The binder covered a surface of an M23 family metallopeptidase from Alteromonadales where β-strands lay beside loops and a helical stretch. The target sequence, which may be just one domain of the enzyme, was: MEQHSSRFSEPENSLYNLPFGVGESYELRQGNCTFHTHSVENKNEFAFDFIMDIGTPIHAARAGQVAAIEERFFDGNNKTSDFNYVAIAHEDGTFAFYIHITNSGVTVELGEFVEQGDVIAYSGDTGMESIPHLHFHVIELDDSCVENNVIGACSSIPISFKNASPNDKVLQQGVTYTAM

The binder was a 66-residue miniprotein that started as: RYRLRPRNPSNYVLPSHEPRPDGDDLLYRASVLRRDGTVEIQEVRVPRDAPAVEPIEVGSVRLVPE

Predicted complex (target, then binder):
């Protein structure tokens, strides 16, 4: 998907760090090459699933303001509609979503400003039917992704990470990435 | 018992917490998002014993009965 890669920034120009602690390594199970039309999967085209144990510290990939928190659901619930998450609003109008957070696993408060690298939550497996992972993606709001003025299925945008090792422009499924 | 919607149709809402008891009230909190990504936190108090049968408009949000 070589035309696909031109939509990504070079890693050195990215505003994003990997959403986990410096020195930690996690395997990317699902990466950026999935291509779908007009479905829930289409909304996650540029999403990342990092395999990690329940309770792993999640770090803010980019500075911003905590815009949404859900933390009431329990790990092992196997109900895809019932997932915990944190959303962070960035100054350029994009939002990052950190999904499948463990019950009561959010360590920040609604409206709080966080810096890149701050711990914001602990991972889990809420709302999933697969192995525990962090689902991470970034969206840009537009009229096509809002129903009744509630944010729903906005499309993800392509993200590169400044501190990933290997320092791939487009992260590859099956590769273990270390946050540098 | 309420769902939250933005009062201004140009804004968006992401309700972040279940309402919680606060004395004789239930406290709702919501993030009201503008198109430029700016965030406003809106809090709304509703009497705990009041039935959720009519919409309520307060500040930047509209509370809609479930």
């Amino acid at each position: 998907m070589e035309q696909h890669s031109s939509r990504f920034s070079e890693p050195e120009n990215s505003l994003y760090n990997l959403p986990f602690g410096v020195g930690e390594s996690y395997e990317l199970r699902q990466g950026n090459c999935t291509f779908h039309t007009h479905s829930v999967e289409n909304k996650n085209e540029f999403a990342f699933d990092f395999i990690m144990d329940i309770g792993t510290p999640i770090h803010a990939a980019r500075a911003g303001q905590v815009a949404a928190i859900e933390e009431r659901f329990f790990d092992g619930n196997n109900k895809t509609s019932d997932f915990n998450y944190v959303a962070i609003a960035h100054e350029d109008g994009t939002f990052a979503f950190y999904i499948h957070i463990t019950n009561s696993g959010v360590t920040v408060e609604l409206g709080e400003f966080v810096e890149q690298g701050d711990v914001i939550a602990y991972s889990g497996d809420t709302g999933m039917e697969s192995i525990p992972h962090l689902h991470f993606h970034v969206i840009e709001l537009d009229d096509s992704c809002v129903e009744n003025n509630v944010i729903g299925a906005c499309s993800s945008i392509p993200i590169s990470f400044k501190n990933a090792s290997p320092n791939d422009k487009v992260l590859q499924q099956g590769v273990t990435y270390t946050a540098m | 018992r309420y769902r939250l919607r933005p009062r201004n149709p140009s804004n968006y809402v992401l309700p972040s917490h279940e309402p919680r008891p606060d004395g004789d009230d239930l406290l709702y909190r919501a993030s009201v998002l503008r198109r430029d990504g700016t965030v406003e936190i809106q809090e709304v108090r509703v009497p705990r014993d009041a039935p959720a049968v009519e919409p309520i408009e307060v500040g930047s949000v509209r509370l809609v009965p479930e």

Every structure here was computed, and each verdict came from scoring a predicted interface, so nothing was measured. A script chose the replacements, and each round was built on the best design so far and compared with it.

## Round 1: positions 5, 10 and 14

Replacing binder R with E at position 5, S with G at position 10 and L with I at position 14 was predicted to be tolerated, with little change in rank. Positions 5 and 14 lay in the first and second strands, and position 10 in the loop between them. Neither the start nor this variant could be placed reliably on the target, so the tie said little about these side chains. The starting design was kept.

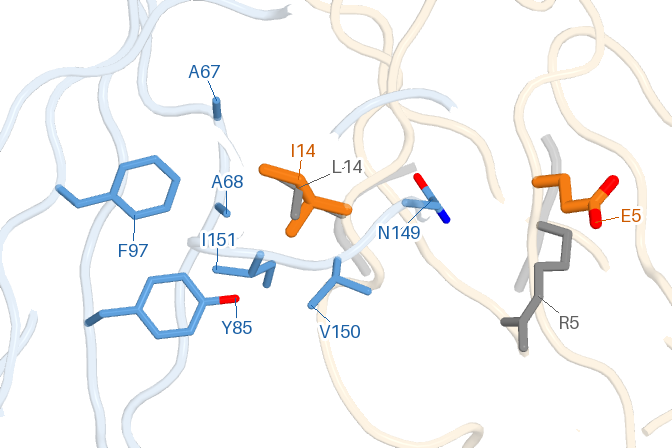
L to I at position 14 and R to E at position 5 are shown with target A68, F97, N149 and I151, with old side chains in gray, new ones in orange and target residues in blue. Only one of the repeated predictions is pictured each time, with dashes for its possible hydrogen bonds; the text goes by what most predictions agree on, which may be fewer bonds.

## Round 2: position 6

P to Q at position 6 left the ranking about where it was. The new glutamine, in the binder's first strand, hydrogen-bonded to the backbone of target V146, something a proline side chain cannot do. The bond brought no clear advantage, and proline stayed.

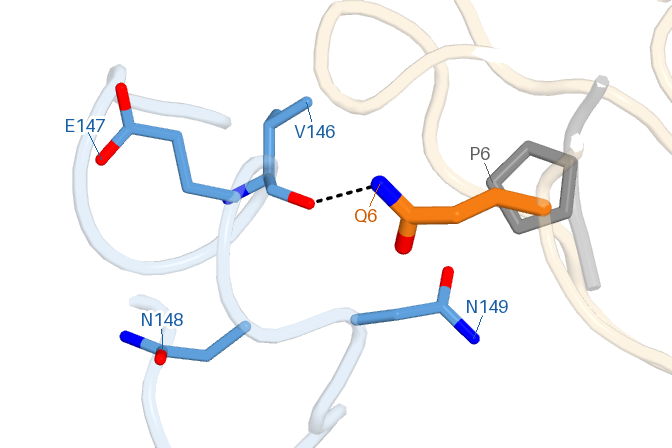
P to Q at position 6 is shown near target V146 through N149, with the old binder laid onto the new pose.

## Round 3: position 29

R to E at position 29 ranked worse and was dropped. It reversed a charge in the binder's fourth strand, but the placement was uncertain both before and after, so no contact could explain the decline.

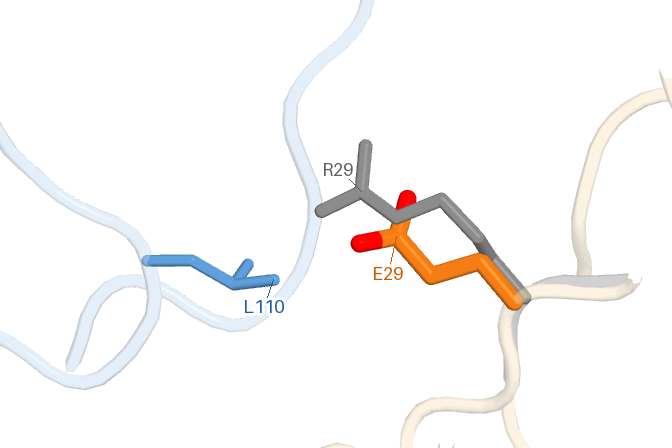
R to E at position 29 is shown near target L110, with the old binder laid onto the new pose.

## Round 4: position 10

With S to D at position 10, predicted affinity rose, and this became the best design so far. The binder now had a definable position on the target, although D10 itself made no consistent contact. Aspartate often stabilizes turns by hydrogen-bonding to nearby backbone, so it may have helped by shaping the loop between the first two strands.

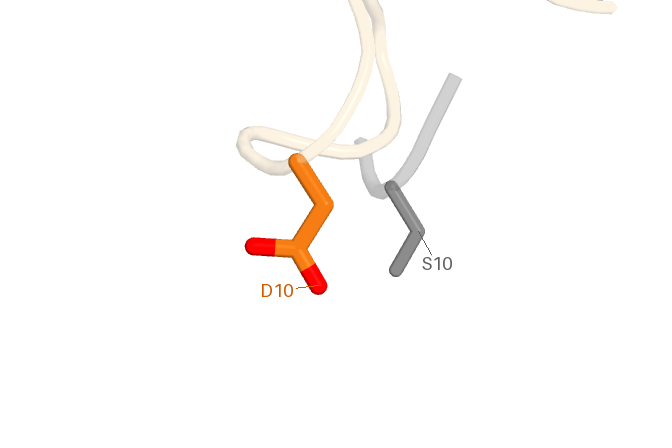
S to D at position 10 is shown, with no target residue close enough to be drawn.

## Round 5: position 12

Y to V at position 12 was far superior by the score and was carried forward. In the binder's second strand, the tyrosine had rested against target L141, V146, E147 and A153 and hydrogen-bonded to the backbone of V146 and N149. Valine kept L141 and V146 and added I151, giving it a wholly aliphatic set of partners.

The binder also shifted. Its L4 gained a backbone hydrogen bond to target N149, and R5 and P6 settled against the same residue. It gave up the salt bridge from R5 to target E147, along with contacts from P15 to target N148 and from R29 to target L110. A small, strand-favoring side chain probably let the binder seat itself better, outweighing the lost polar bonds.

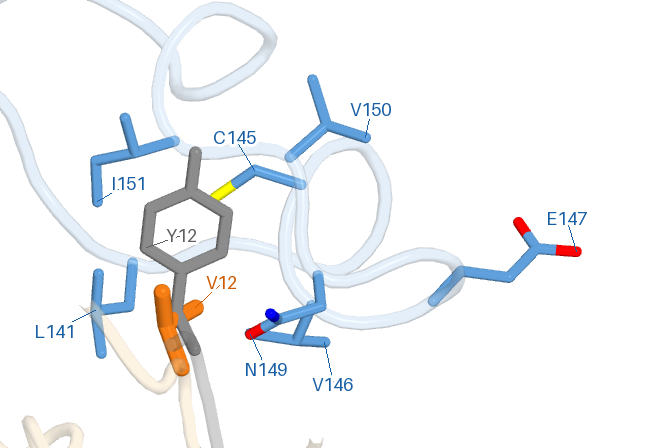
Y to V at position 12 is shown with target L141, V146, E147, N149 and I151.

## Round 6: position 5

R to E at position 5, this time alone, was predicted to be damaging and was discarded. Arginine had lain against target N149, whereas glutamate only grazed it. The neighboring L4 lost its backbone bond to N149, although binder I41 gained contact with target G111. A shorter, negative side chain plausibly fitted poorly near target E147. The tie in round 1 had come without a dependable pose, which could have hidden this cost.

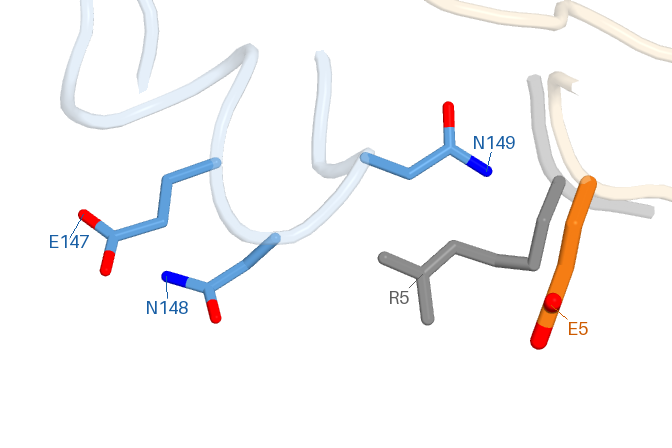
R to E at position 5 is shown beside target E147, N148 and N149.

## Round 7: position 14

L to I at position 14 made little difference to predicted affinity. Leucine had sat against target A68, F97 and I151, and isoleucine retained A68 and I151. Binder L33 picked up target A67, while L4 lost its bond to N149, and S16 and H17 lost their hold on target I69. This nonpolar patch seemed to accept either isomer, and leucine was retained.

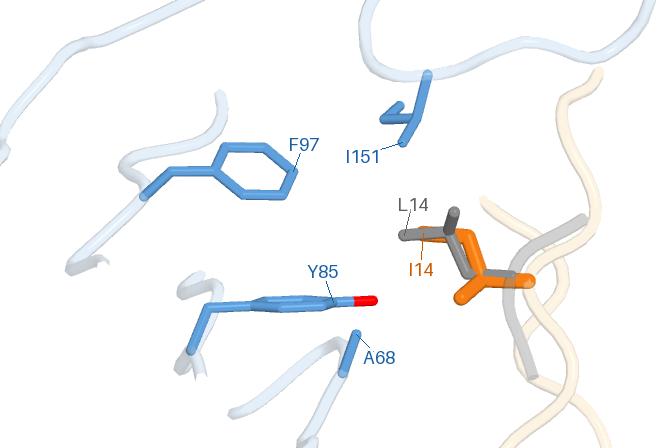
L to I at position 14 is shown with target A68, Y85, F97 and I151.

## Round 8: position 17

The design with H to F at position 17 was inferior by the score and was set aside. Histidine, in a binder loop, had leaned on target I69, but phenylalanine merely brushed E70. The hydrogen bonds from binder S16 to the I69 backbone and from L4 to N149 also disappeared. With target E70 and E71 nearby, a ring with no polar group may have been a poor match.

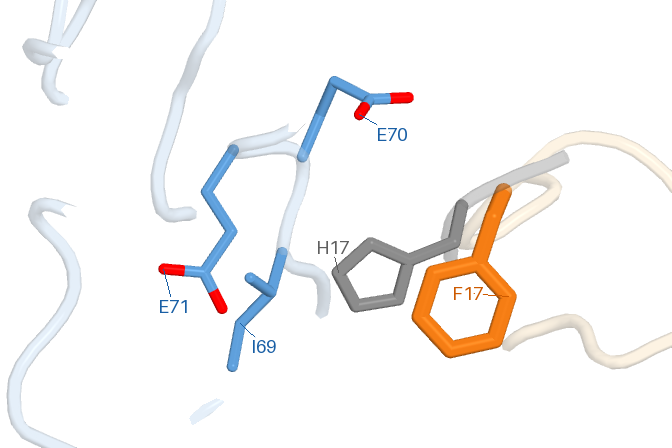
H to F at position 17 is shown near target I69, E70 and E71.

## Round 9: position 36

Predicted affinity fell with D to N at position 36, so aspartate stayed. This binder loop residue had only skimmed target H90, E91, D92 and G93, and asparagine skimmed just E91 and G93. Binder R29 regained target L110, and L4 lost its bond to N149. Removing a negative charge near acidic residues might have been expected to help, and these faint contacts did not explain the result.

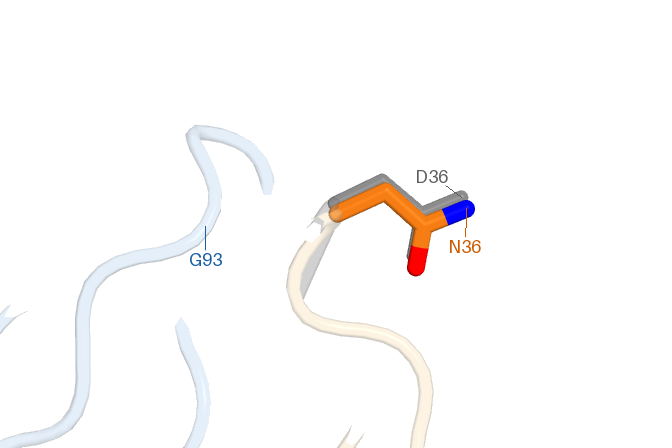
D to N at position 36 is shown near target G93.

## Round 10: positions 4, 12 and 14

Together, L to V at position 4, V to I at position 12 and L to F at position 14 ranked far worse, and none was kept. Binder V4 lacked the backbone bond to target N149 and hardly reached V150. I12 held target V146 and I151 but lost L141, while F14 spread across A67, A68, A87, F95, F97 and I151.

The binder shifted, rearranging its backbone bonds to N149 and losing the bond from S16 to target I69. Extra bulk on the second strand may have pushed it out of position, although no single replacement could be blamed. The broader hydrophobic contact of F14 did not make this a better design.

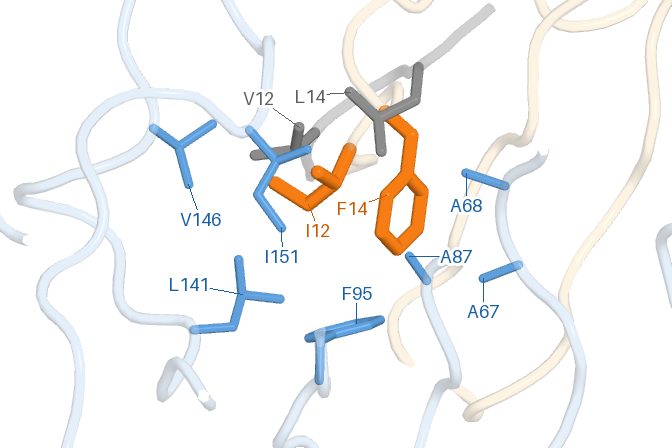
L to F at position 14 and V to I at position 12 are shown with target A67, A68, F95, L141, V146 and I151.

## Round 11: position 37

G to Q at position 37 was predicted to be severely damaging and was rejected. Glycine, in the binder's fifth strand, had lightly touched target A89, H90, G93 and F95. Glutamine pressed against D92 and G93 and hydrogen-bonded to the D92 backbone.

Elsewhere, binder S31 and I41 gained contacts, but P6 lost target N149, L14 lost F97 and H17 lost I69. Glycine probably allowed a close approach, or a backbone shape, that glutamine could not match.

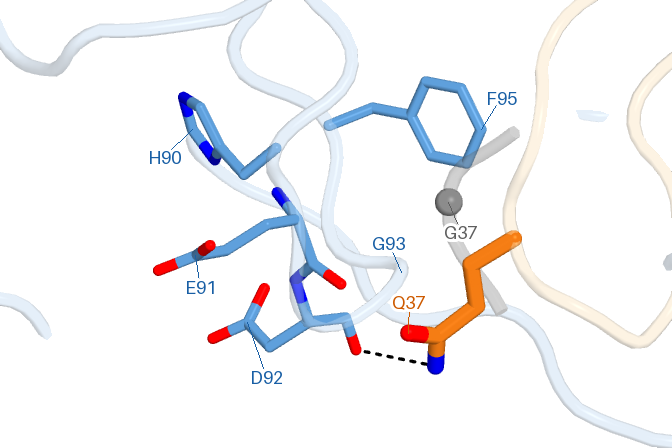
G to Q at position 37 is shown against target H90, E91, D92, G93 and F95.

## Round 12: positions 17, 36 and 39

The combination of H to Y at position 17, D to N at position 36 and V to N at position 39 was predicted to be tolerated, ranking about level. Y17 kept the contact with target I69, added a backbone-to-backbone bond with it, and both touched and hydrogen-bonded to E71. N36 had no lasting contact. Position 39 traded valine's contact with target A67 for one with A89 and a hydrogen bond to Q65, while binder V12 lost target I151.

Tyrosine's polar ring may have suited this spot better than phenylalanine and offset the cost of N36, but the effects could not be separated. The best design so far stood.

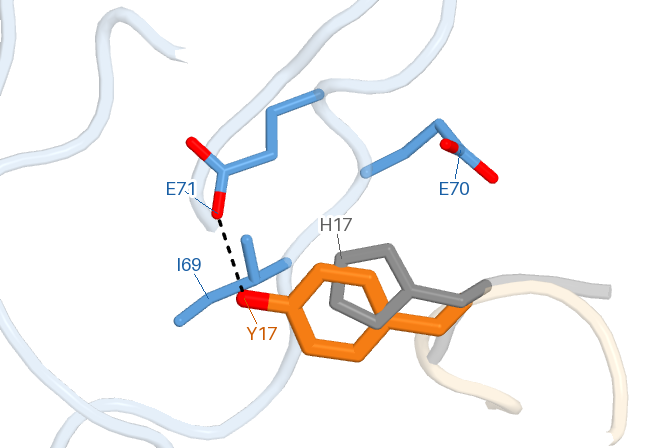
H to Y at position 17 is shown with target I69, E70 and E71.

## Round 13: positions 6, 14 and 35

Predicted affinity fell sharply with P to I at position 6, L to Q at position 14 and R to V at position 35, and the set was discarded. Binder P6 had touched target N149, L14 had covered A68, F97 and I151, and R35 had lain along L141 while forming a salt bridge with D143. The variant could no longer be placed with confidence. A polar amide at the nonpolar patch and the missing salt bridge were both plausible causes, but neither was tested alone.

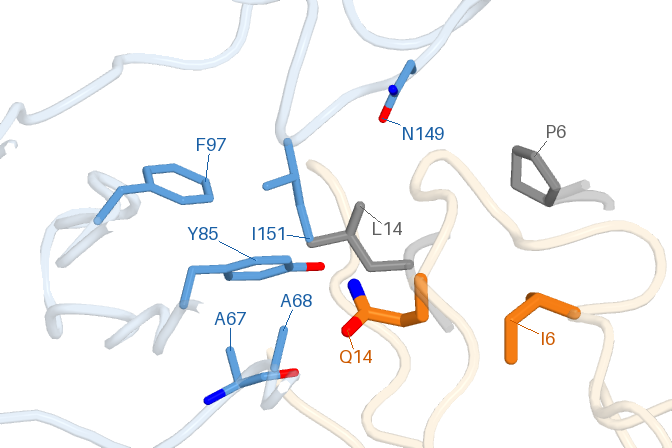
L to Q at position 14 and P to I at position 6 are shown with target A68, F97, N149 and I151.

## Round 14: position 10

D to F at position 10 proved far inferior by the score, and aspartate was kept. Both side chains only glanced off target V146, so the ring gained no real packing. Binder L4 lost its bond to target N149, and R29 picked up L110. As in round 4, the size of the effect suggested a role in loop shape that direct contacts did not reveal.

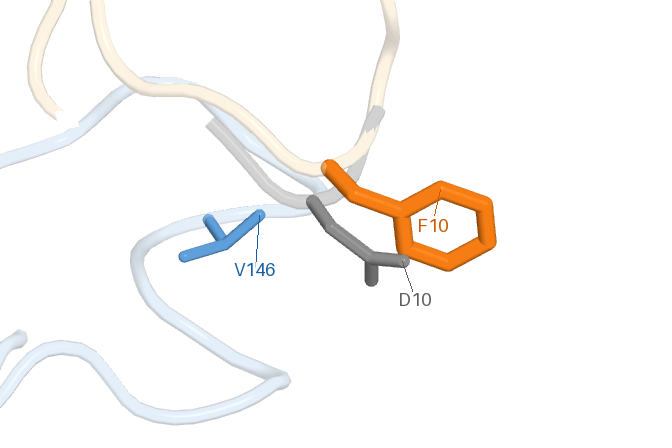
D to F at position 10 is shown near target V146.

## Round 15: positions 11, 30 and 52

N to D at position 11, A to L at position 30 and A to P at position 52 were jointly predicted to be advantageous, and all three were carried forward. Binder position 11 stayed at the fringe of target V146 and N149. Position 30, in the fourth strand, and position 52, in a loop, had no persistent target contact before or after. Binder R35 gained target D142, while R5 lost N149. The replacements may have steadied the binder's own fold, but the contacts singled out none of them.

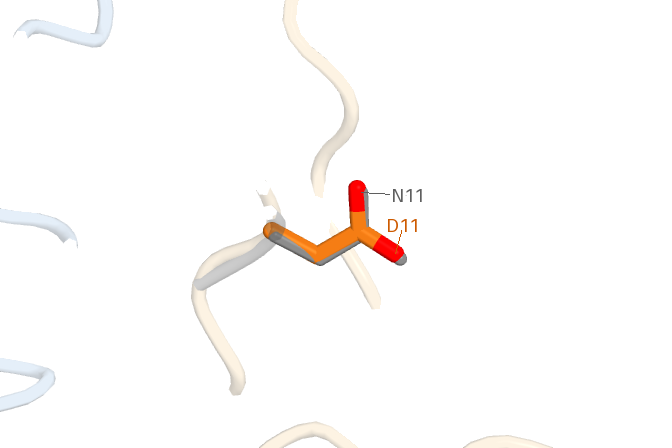
N to D at position 11 is shown, with no target residue close enough to be drawn.

## What this target wants from a binder

The round 15 design was the best overall, ranking far above the start with a confidently predicted interface. It carried D10, D11, V12, L30 and P52, and its sequence was: RYRLRPRNPDDVVLPSHEPRPDGDDLLYRLSVLRRDGTVEIQEVRVPRDAPPVEPIEVGSVRLVPE

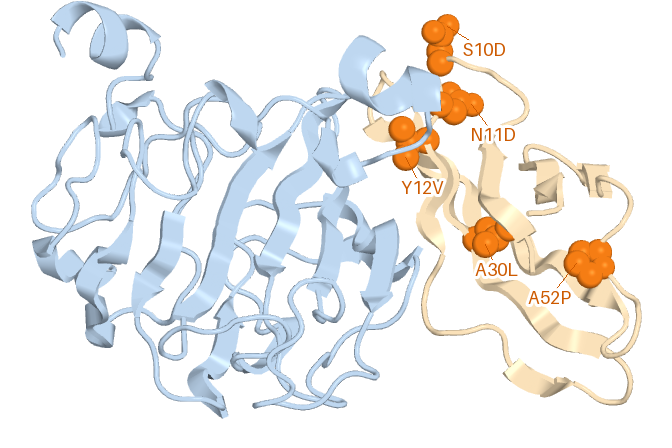
The whole final complex is shown with the target in pale blue, the binder in pale orange and the side chains that differ from the start as orange spheres.

The predictions favored compact aliphatic side chains on the binder's second strand: valine at 12 against target L141, V146 and I151, and leucine or isoleucine at 14 against A68 and I151. Binder L33, V39 and I41 added nonpolar contacts with target F95, A67 and L110, respectively.

Polar contacts surrounded these in the final model. The backbones of binder L4 and V13 bonded to target N149, with R5 against N148 and P6 against N149. Binder S16 and H17 bonded to the target I69 backbone, H17 also to E71, and S31 to the A67 backbone. Salt bridges joined binder E18 to target R72 and binder R35 to target D143, though most of these contacts were never probed individually.

The predictions also favored arginine over glutamate at 5, a polar ring at 17, aspartate at 10 and 36, and glycine at 37. They argued against tyrosine at 12, phenylalanine at 10 or 17, glutamine at 37 and glutamate at 29. Phenylalanine and glutamine at 14 were suspect too, although each appeared only alongside other replacements.